# Reshaping a nanobody against an EnvC family protein

The target is a murein hydrolase activator of the EnvC family, from Pseudomonadota.

Target sequence: DDARTKWDGVMISSSAGSQVHAVHGGRVVFADWLRGAGLLVILDHGNGFLSLYGHNQTLLKSAGDVVKAGESISTVGNSGGQDTPALYFAIRQQGHPSDPAQWCRAQG

Starting nanobody, numbered sequentially rather than by an antibody scheme: EVKLVESGGGLVQPGGSLRLSCAASGSLSIFAIVGWYRQTPGKQRDLVADINFSGSTNYGDSVKGRFTISRDNTKNTVYLQMNSLKPEDTAVYYCYGDTWMNEDYWGQGTQVTVSS

The predicted pose of the binder on its target:
């Protein structure tokens, strides 16, 4: 599971419109459309850690917003050319991909 | 589509300085990493410097201490300050950006020549 994820993230199945929650407190550094990701939110958690939430149906936050762990930031969709509703989730350290499963398990 | 356009290249004497600019036609926020590579004829492009979204920098060994990369998100521009230039710094310098979805963007390059 964790070892099979691409360098660019994991897909988490969920119903369209389901709320997406921040895995950690942070600041929104990107909230817009990006080729390949559809509607995308990126949170900066400090110390070079970022979380990415892609293929959203709607974005509930804007760049500059401060969020708490567990706060709703978007809703699940299939934007950016996905077949079925799912959340794209990735963790980056200093802009490089890292294994997002660590964060999912740690956040529980 | 975002484009990267370099400027500031030219001819400079050894020991001189130049400042390169790379203007993005859109927001730099789409890039996880932006920076500069350089290439001499017949060789592969070498990393000169890059800077990530949080301001952390990385430099090639041959330029550490002489070159400084910075970015200005309000102007969507990346800068390379080149000091104490040497003839071996002569190359075409390319602006480079890697998006959050691992798509690479390259500028068309600007010539820097360090010569007496």
């Amino acid at each position: 599971d964790d070892a099979r994820t691409k360098w660019d993230g994991v897909m988490i199945s969920s119903s369209a419109g389901s709320q997406v929650h921040a895995v950690h407190g942070g600041r929104v550094v990107f909230a817009d459309w990006l080729r390949g990701a559809g509607l995308l939110v990126i949170l900066d958690h400090g110390n070079g850690f970022l979380s990415l939430y892609g293929h959203n149906q709607t974005l509930l936050k804007s760049a500059g917003d401060v969020v708490k762990a567990g706060e709703s930031i978007s809703t699940v969709g299939n934007s950016g050319g996905q077949d079925t509703p799912a959340l794209y989730f990735a963790i980056r350290q200093q802009g490089h991909p890292s294994d997002p499963a660590q964060w999912c398990r740690a956040q529980g | 589509e975002v484009k990267l356009v370099e400027s500031g290249g030219g001819l400079v004497q050894p020991g001189g300085s130049l400042r390169l600019s790379c203007a993005a036609s859109g927001s730099l926020s789409i890039f996880a990493i932006v920076g500069w590579y350089r290439q001499t004829p017949g060789k592969q492009r070498d990393l000169v410097a890059d800077i990530n979204f949080s301001g952390s920098t990385n430099y090639g060994d041959s330029v550490k201490g002489r070159f400084t990369i910075s970015r200005d998100n309000t102007k969507n521009t990346v800068y390379l300050q080149m000091n104490s230039l040497k003839p071996e710094d002569t190359a075409v310098y390319y602006c480079y950006g890697d998006t959050w979805m691992n798509e690479d963007y390259w500028g068309q390059g600007t010539q820097v020549t360090v010569s007496s």

Every structure here is a computed model, so read each effect on binding as a prediction, not a measurement.

## CDR1 beside the target's Phe30 and Leu34

The binder's Ile30 rests against the target's Phe30 and Leu34. What is I30L likely to do to binding?

It is likely to diminish it. The mutant cannot be placed reliably on the target, so its contacts are unknown. Leucine is about as greasy as isoleucine but branches farther from the backbone, which suggests that shape matters here.

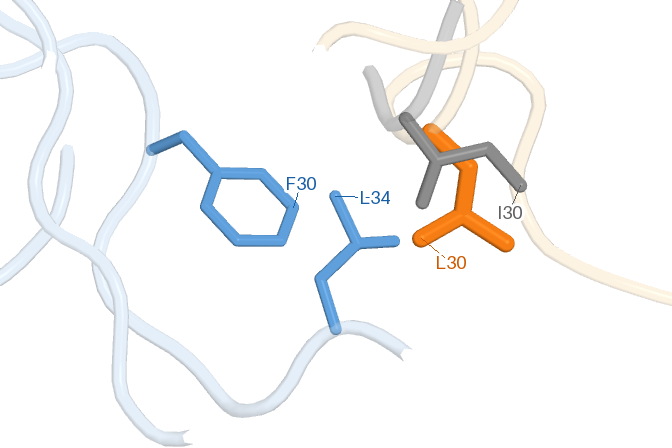
I30L beside the target's Phe30 and Leu34, with the old side chain in gray, the new one in orange and target residues in blue. Here and below, any dashes link polar atoms that lie close in one sampled model; the discussion ignores those that don't recur across predictions.

True or false: I30V, which shortens that same isoleucine, would cost the binder some predicted binding?

False; modeled binding is retained. Valine still reaches the target's Phe30 and Leu34, and it shares isoleucine's branch next to the backbone, perhaps the feature leucine lacks. With nothing gained, the starting design remains the parent, the one that each new mutant is made from and compared with.

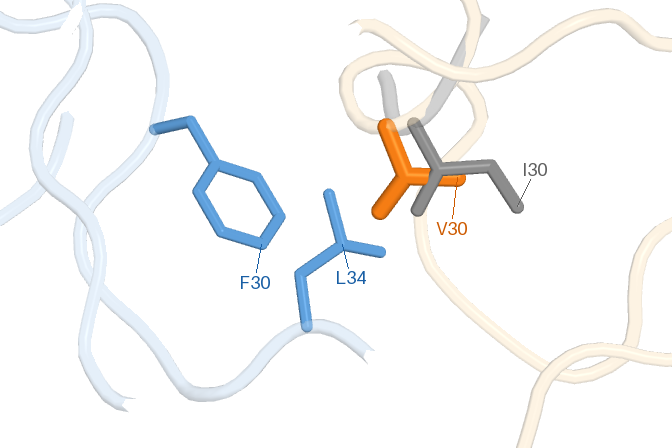
I30V with the target's Phe30 and Leu34.

## CDR3 and CDR2 on the hydrophobic face

The binder's Trp100, in CDR3, lies against the target's Leu34, Ile42, Leu50, Leu52 and Arg92, and its backbone hydrogen-bonds to that arginine. Would W100D be worth keeping?

Not especially; predicted binding barely changes, and tryptophan stays. That is surprising for a swap from a large ring to a small acid among hydrophobic neighbors. The mutant's placement is uncertain, so contacts cannot explain it.

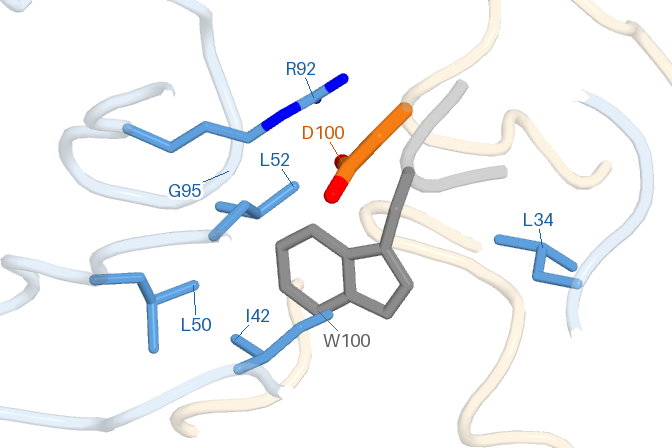
W100D laid onto the parent's pose, with the target's Leu34, Ile42, Leu50, Leu52 and Arg92.

In CDR2, the binder's Phe53 leans on the target's Leu50. With F53D, does the binder become less sticky?

No, it is predicted to be about equally sticky. Again the model settles on no trustworthy arrangement, so this is weak evidence that aspartate suits the site. The parent keeps Phe53.

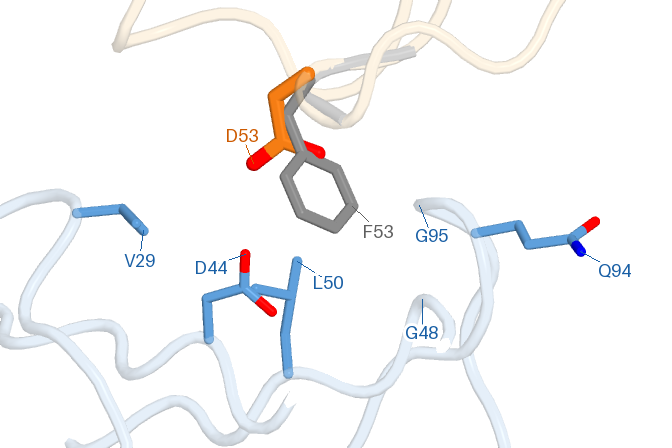
F53D laid onto the parent's pose, near the target's Val29, Asp44, Leu50 and Gln94.

The binder's Met101, in CDR3, nestles among the target's Leu34, Gly36, Ala37 and Tyr88. Is it true that M101N should bind more poorly than the parent?

Yes, predicted binding is weaker, and methionine stays. There is no dependable structure to inspect, but a short polar amide is plausibly a poor substitute for a flexible hydrophobic chain in this largely nonpolar spot.

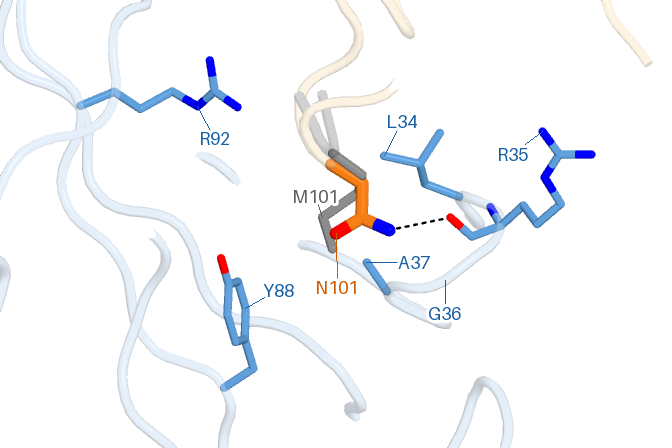
M101N among the target's Leu34, Gly36, Ala37 and Tyr88.

## CDR2 at position 54

The binder's Ser54 makes no consistent contact with the target. If we introduce S54W, should we expect an improvement?

Yes, a large one is predicted, and this mutant becomes the parent. Trp54 spreads across the target's Gly48, Leu50, Arg92, Gln93 and Gln94, probably covering surface that serine is too small to reach.

The binder also shifts. Its Ser29 gains a hydrogen bond to the backbone of the target's Val29, and its Tyr105 meets the target's Arg35. Meanwhile its Trp100 and Met101 leave the target's Leu34, and its Asn102 loses a hydrogen bond to the target's Arg92. The gain may reflect this resettling as well as the new ring.

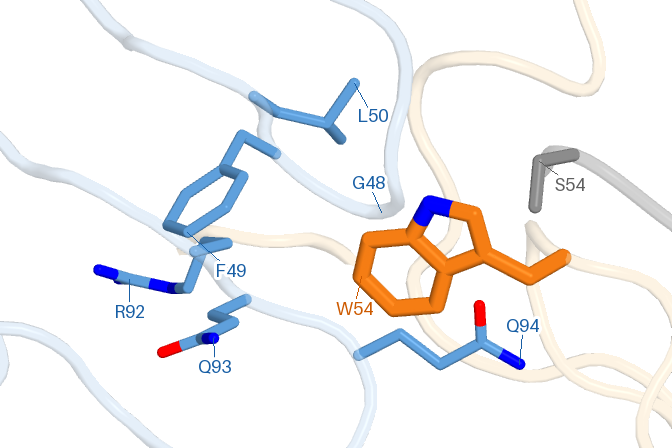
S54W with the target's Gly48, Leu50, Arg92, Gln93 and Gln94.

What is W54N likely to do, putting a small amide in place of the ring that spans the target's Leu50 and its neighbors?

It is likely to diminish binding sharply, so Trp54 stays. Asn54 finds no lasting partner, and the binder shifts again. Its Met101 regains the target's Leu34, but its Ser29 hydrogen bond goes, as does the packing of its Trp100 and Glu103 on the target's Leu52 and Arg35, respectively. Serine and asparagine both fare far worse than tryptophan, suggesting that this site rewards a broad ring.

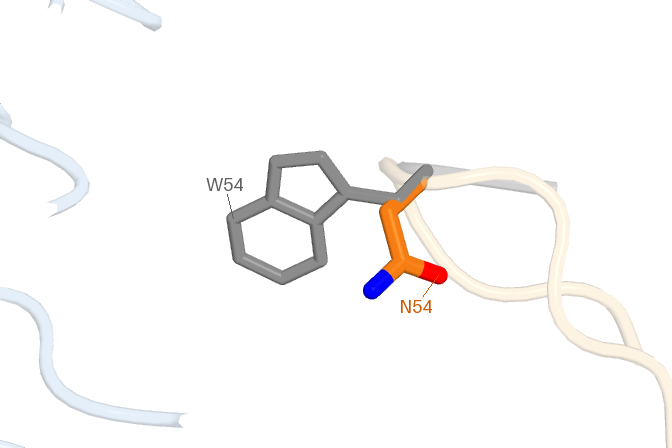
W54N with the parent laid onto the mutant's pose and no target residue close enough to draw.

## CDR3 along the target's Arg35 loop

The binder's Glu103 lies along the target's Arg35 and forms a salt bridge with it. True or false: E103Y would cost some predicted binding?

False; it gains binding in the model and is carried forward. Tyr103 contacts the target's Arg35 and Gly36, although that arginine also loses its salt bridge with the binder's Glu1 and its packing with the binder's Tyr105. An aromatic face can lie flat against arginine, which may be worth more here than charge pairs that compete with water.

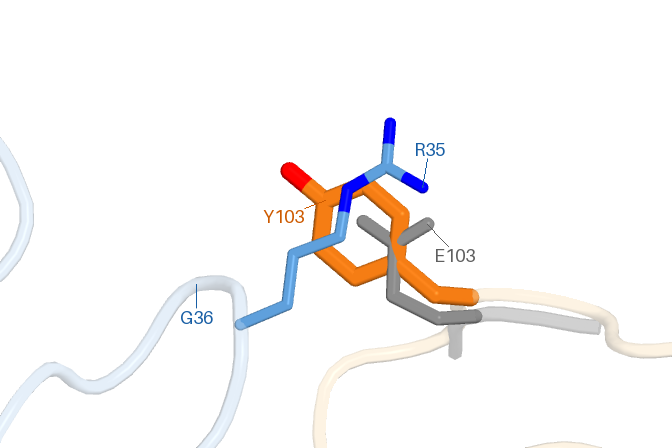
E103Y beside the target's Arg35 and Gly36.

In this parent, the binder's Met101 touches the target's Leu34, Gly36, Ala37 and Tyr88. If M101I were adopted, would it be worth keeping?

No, predicted binding declines. Isoleucine keeps those contacts except Leu34, and the binder's Ser27 comes away from the target's Phe30. Since asparagine also falls short, the site may prefer methionine's long, unbranched reach, with hydrophobicity alone not being enough.

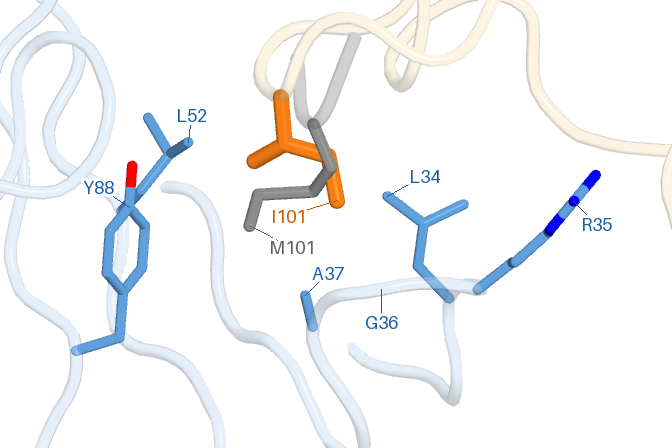
M101I with the target's Leu34, Gly36, Ala37 and Tyr88.

## Around the target's Leu50 and Val29

The binder's Phe53 still rests on the target's Leu50. Does adding a hydroxyl through F53Y make the binder less sticky?

No, it is predicted to become stickier, and this mutant is the new parent. Tyr53 keeps the Leu50 contact while touching the target's Asp44 and hydrogen-bonding to it. The likely benefit is a polar partner gained without giving up the ring's packing.

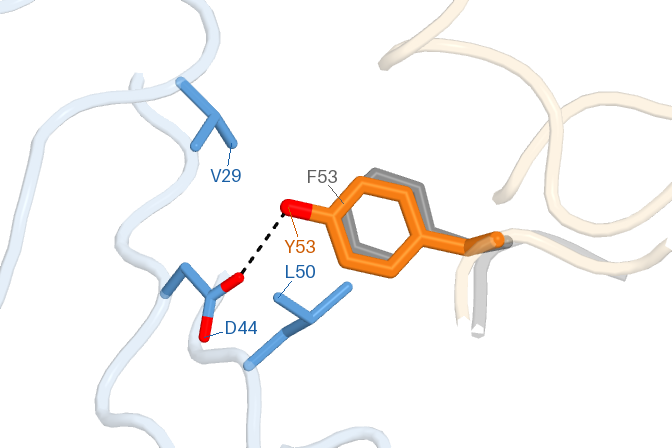
F53Y with the target's Val29, Asp44 and Leu50.

In CDR1, the binder's Ser29 touches the target's Val29 and hydrogen-bonds to its backbone. Would a colleague be justified in expecting S29H to bind more poorly?

No, computed binding is comparable, and serine stays. Histidine still touches Val29 but lacks the hydrogen bond, and the binder's Tyr53 loses its hold on the target's Asp44. The contacts do not explain why this costs so little, which is a reason not to overvalue any single modeled hydrogen bond.

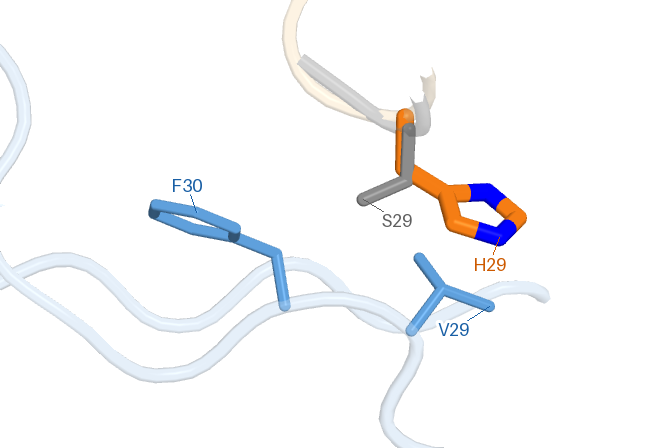
S29H beside the target's Val29 and Phe30.

## The margins of CDR3 and CDR1

The binder's Tyr105, in CDR3, now only grazes the target's Arg35. Should we expect Y105R to improve the binder?

No, expect a decline, so tyrosine stays. Arg105 puts a positive charge near the target's Arg35, and the binder's Met101 and Tyr103 both lose contact with the target's Gly36. Repulsion probably unsettles the neighboring packing, showing how a marginal position can still do harm.

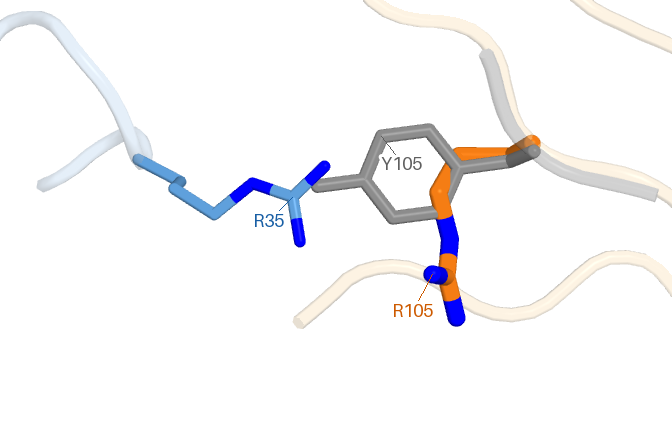
Y105R near the target's Arg35.

The binder's Ile33, in CDR1, has no persistent partner on the target. What is I33L likely to do to binding?

Likely nothing, and the parent is unchanged. Leucine makes no regular contact either. The same swap hurts at binder position 30, presumably because that side chain has to fit against the target.

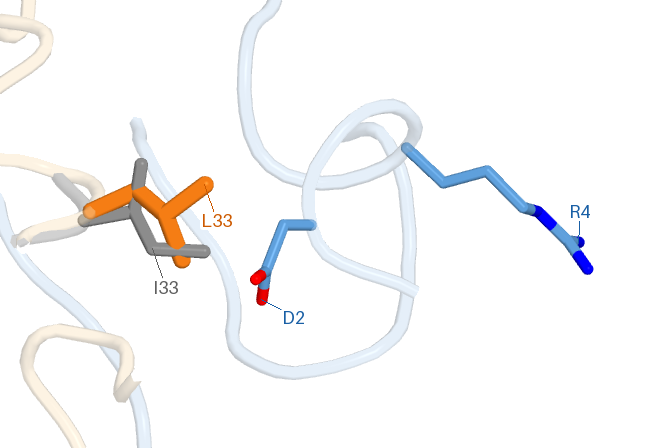
I33L with the target's Asp2 and Arg4.

The binder's Asn102, in CDR3, no longer engages the target steadily. True or false: N102S would give up some predicted binding?

False; modeled binding holds, and the substitution is not adopted. Serine is just as disengaged, so trading these small polar residues seems to matter little.

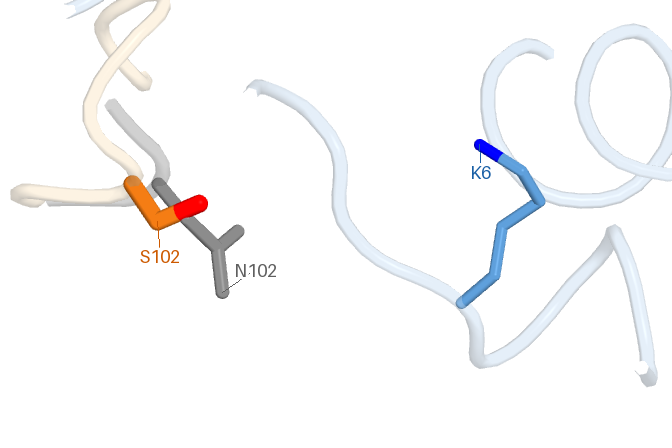
N102S with the target's Lys6.

## CDR2 facing the target's Asp44 and Gln94

The binder's Tyr53 sits against the target's Leu50 and Asp44, hydrogen-bonding to the latter. Would Y53S, which keeps a hydroxyl but drops the ring, be worth adopting?

No, binding is predicted to decline. Serine only brushes Leu50 and misses Asp44. The binder's Trp54 gains a hydrogen bond to the backbone of the target's Gly48, while its Trp100 loses the backbone bond to the target's Arg92. The hydroxyl apparently needs the ring to carry it within reach.

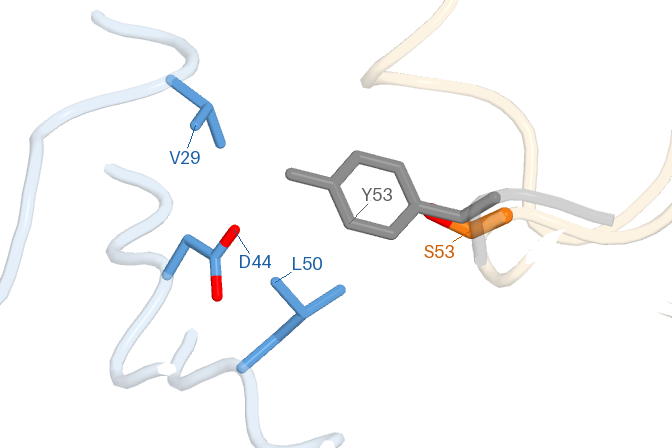
Y53S with the target's Val29, Asp44 and Leu50.

Y53H replaces the same tyrosine with a smaller ring that can also form hydrogen bonds. Does the binder become less sticky?

Yes, it is less sticky in the model, so Tyr53 stays. Histidine rests on the target's Leu50 but does not engage Asp44. Tyrosine's advantage over phenylalanine, serine and histidine plausibly comes from combining length with a polar tip, though the uncertain F53D result cautions against calling a ring essential.

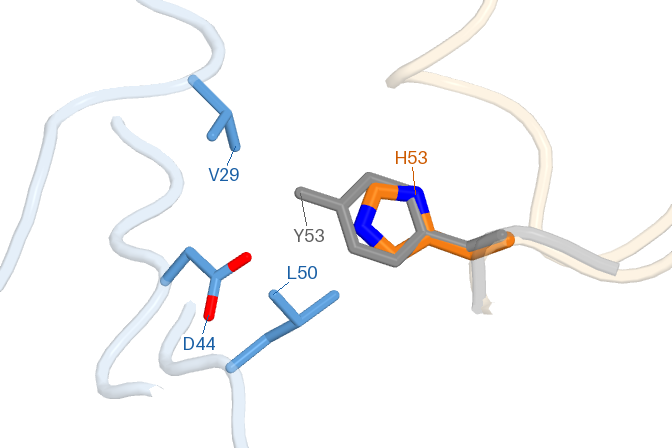
Y53H with the target's Val29, Asp44 and Leu50.

The binder's Ser56 makes only glancing contact with the target's Gln94. Is it true that S56T should bind more poorly than the parent?

No, predicted binding is comparable, and serine stays. Threonine skims Gln94 just as lightly, so its extra methyl group seems to find little to do.

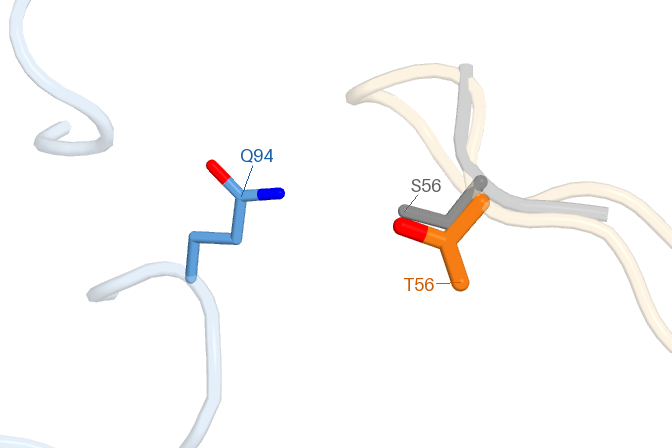
S56T beside the target's Gln94.

## The whole interface

The best design carries S54W, E103Y and F53Y. It is predicted to bind far better than the starting nanobody, and its interface is modeled with confidence.

Final sequence: EVKLVESGGGLVQPGGSLRLSCAASGSLSIFAIVGWYRQTPGKQRDLVADINYWGSTNYGDSVKGRFTISRDNTKNTVYLQMNSLKPEDTAVYYCYGDTWMNYDYWGQGTQVTVSS

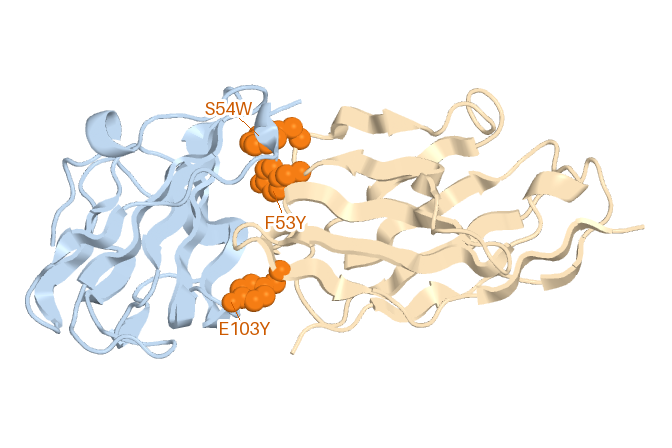
The final complex, with the target in pale blue, the binder in pale orange and the side chains that differ from the start as orange spheres.

The predictions favor aromatic side chains in CDR2 and CDR3. The clearest preference is for tryptophan at binder position 54, covering the target's Gly48, Leu50 and Arg92 through Gln94. Tyrosine is favored at binder position 53, where it spans the target's Leu50 and Asp44, and over glutamate at position 103, against the target's Arg35 and Gly36.

Elsewhere, shape appears to count. The models prefer flexible methionine at binder position 101, beside the target's Gly36, Ala37 and Tyr88, and isoleucine or valine at position 30, against the target's Phe30 and Leu34. The binder's Trp100 lies on the target's Leu50, Leu52 and Arg92, and its Ser29 bonds to the target's Val29 backbone, but neither is shown to be indispensable. Its Asp98 forms a salt bridge with the target's Arg4 that no mutant tests.

The predictions argue against small polar residues at binder position 54, serine or histidine at 53, asparagine or isoleucine at 101, leucine at 30, and a positive charge at 105 next to the target's Arg35. Conservative substitutions at binder positions 33, 56 and 102, which hardly meet the target, are expected to change little.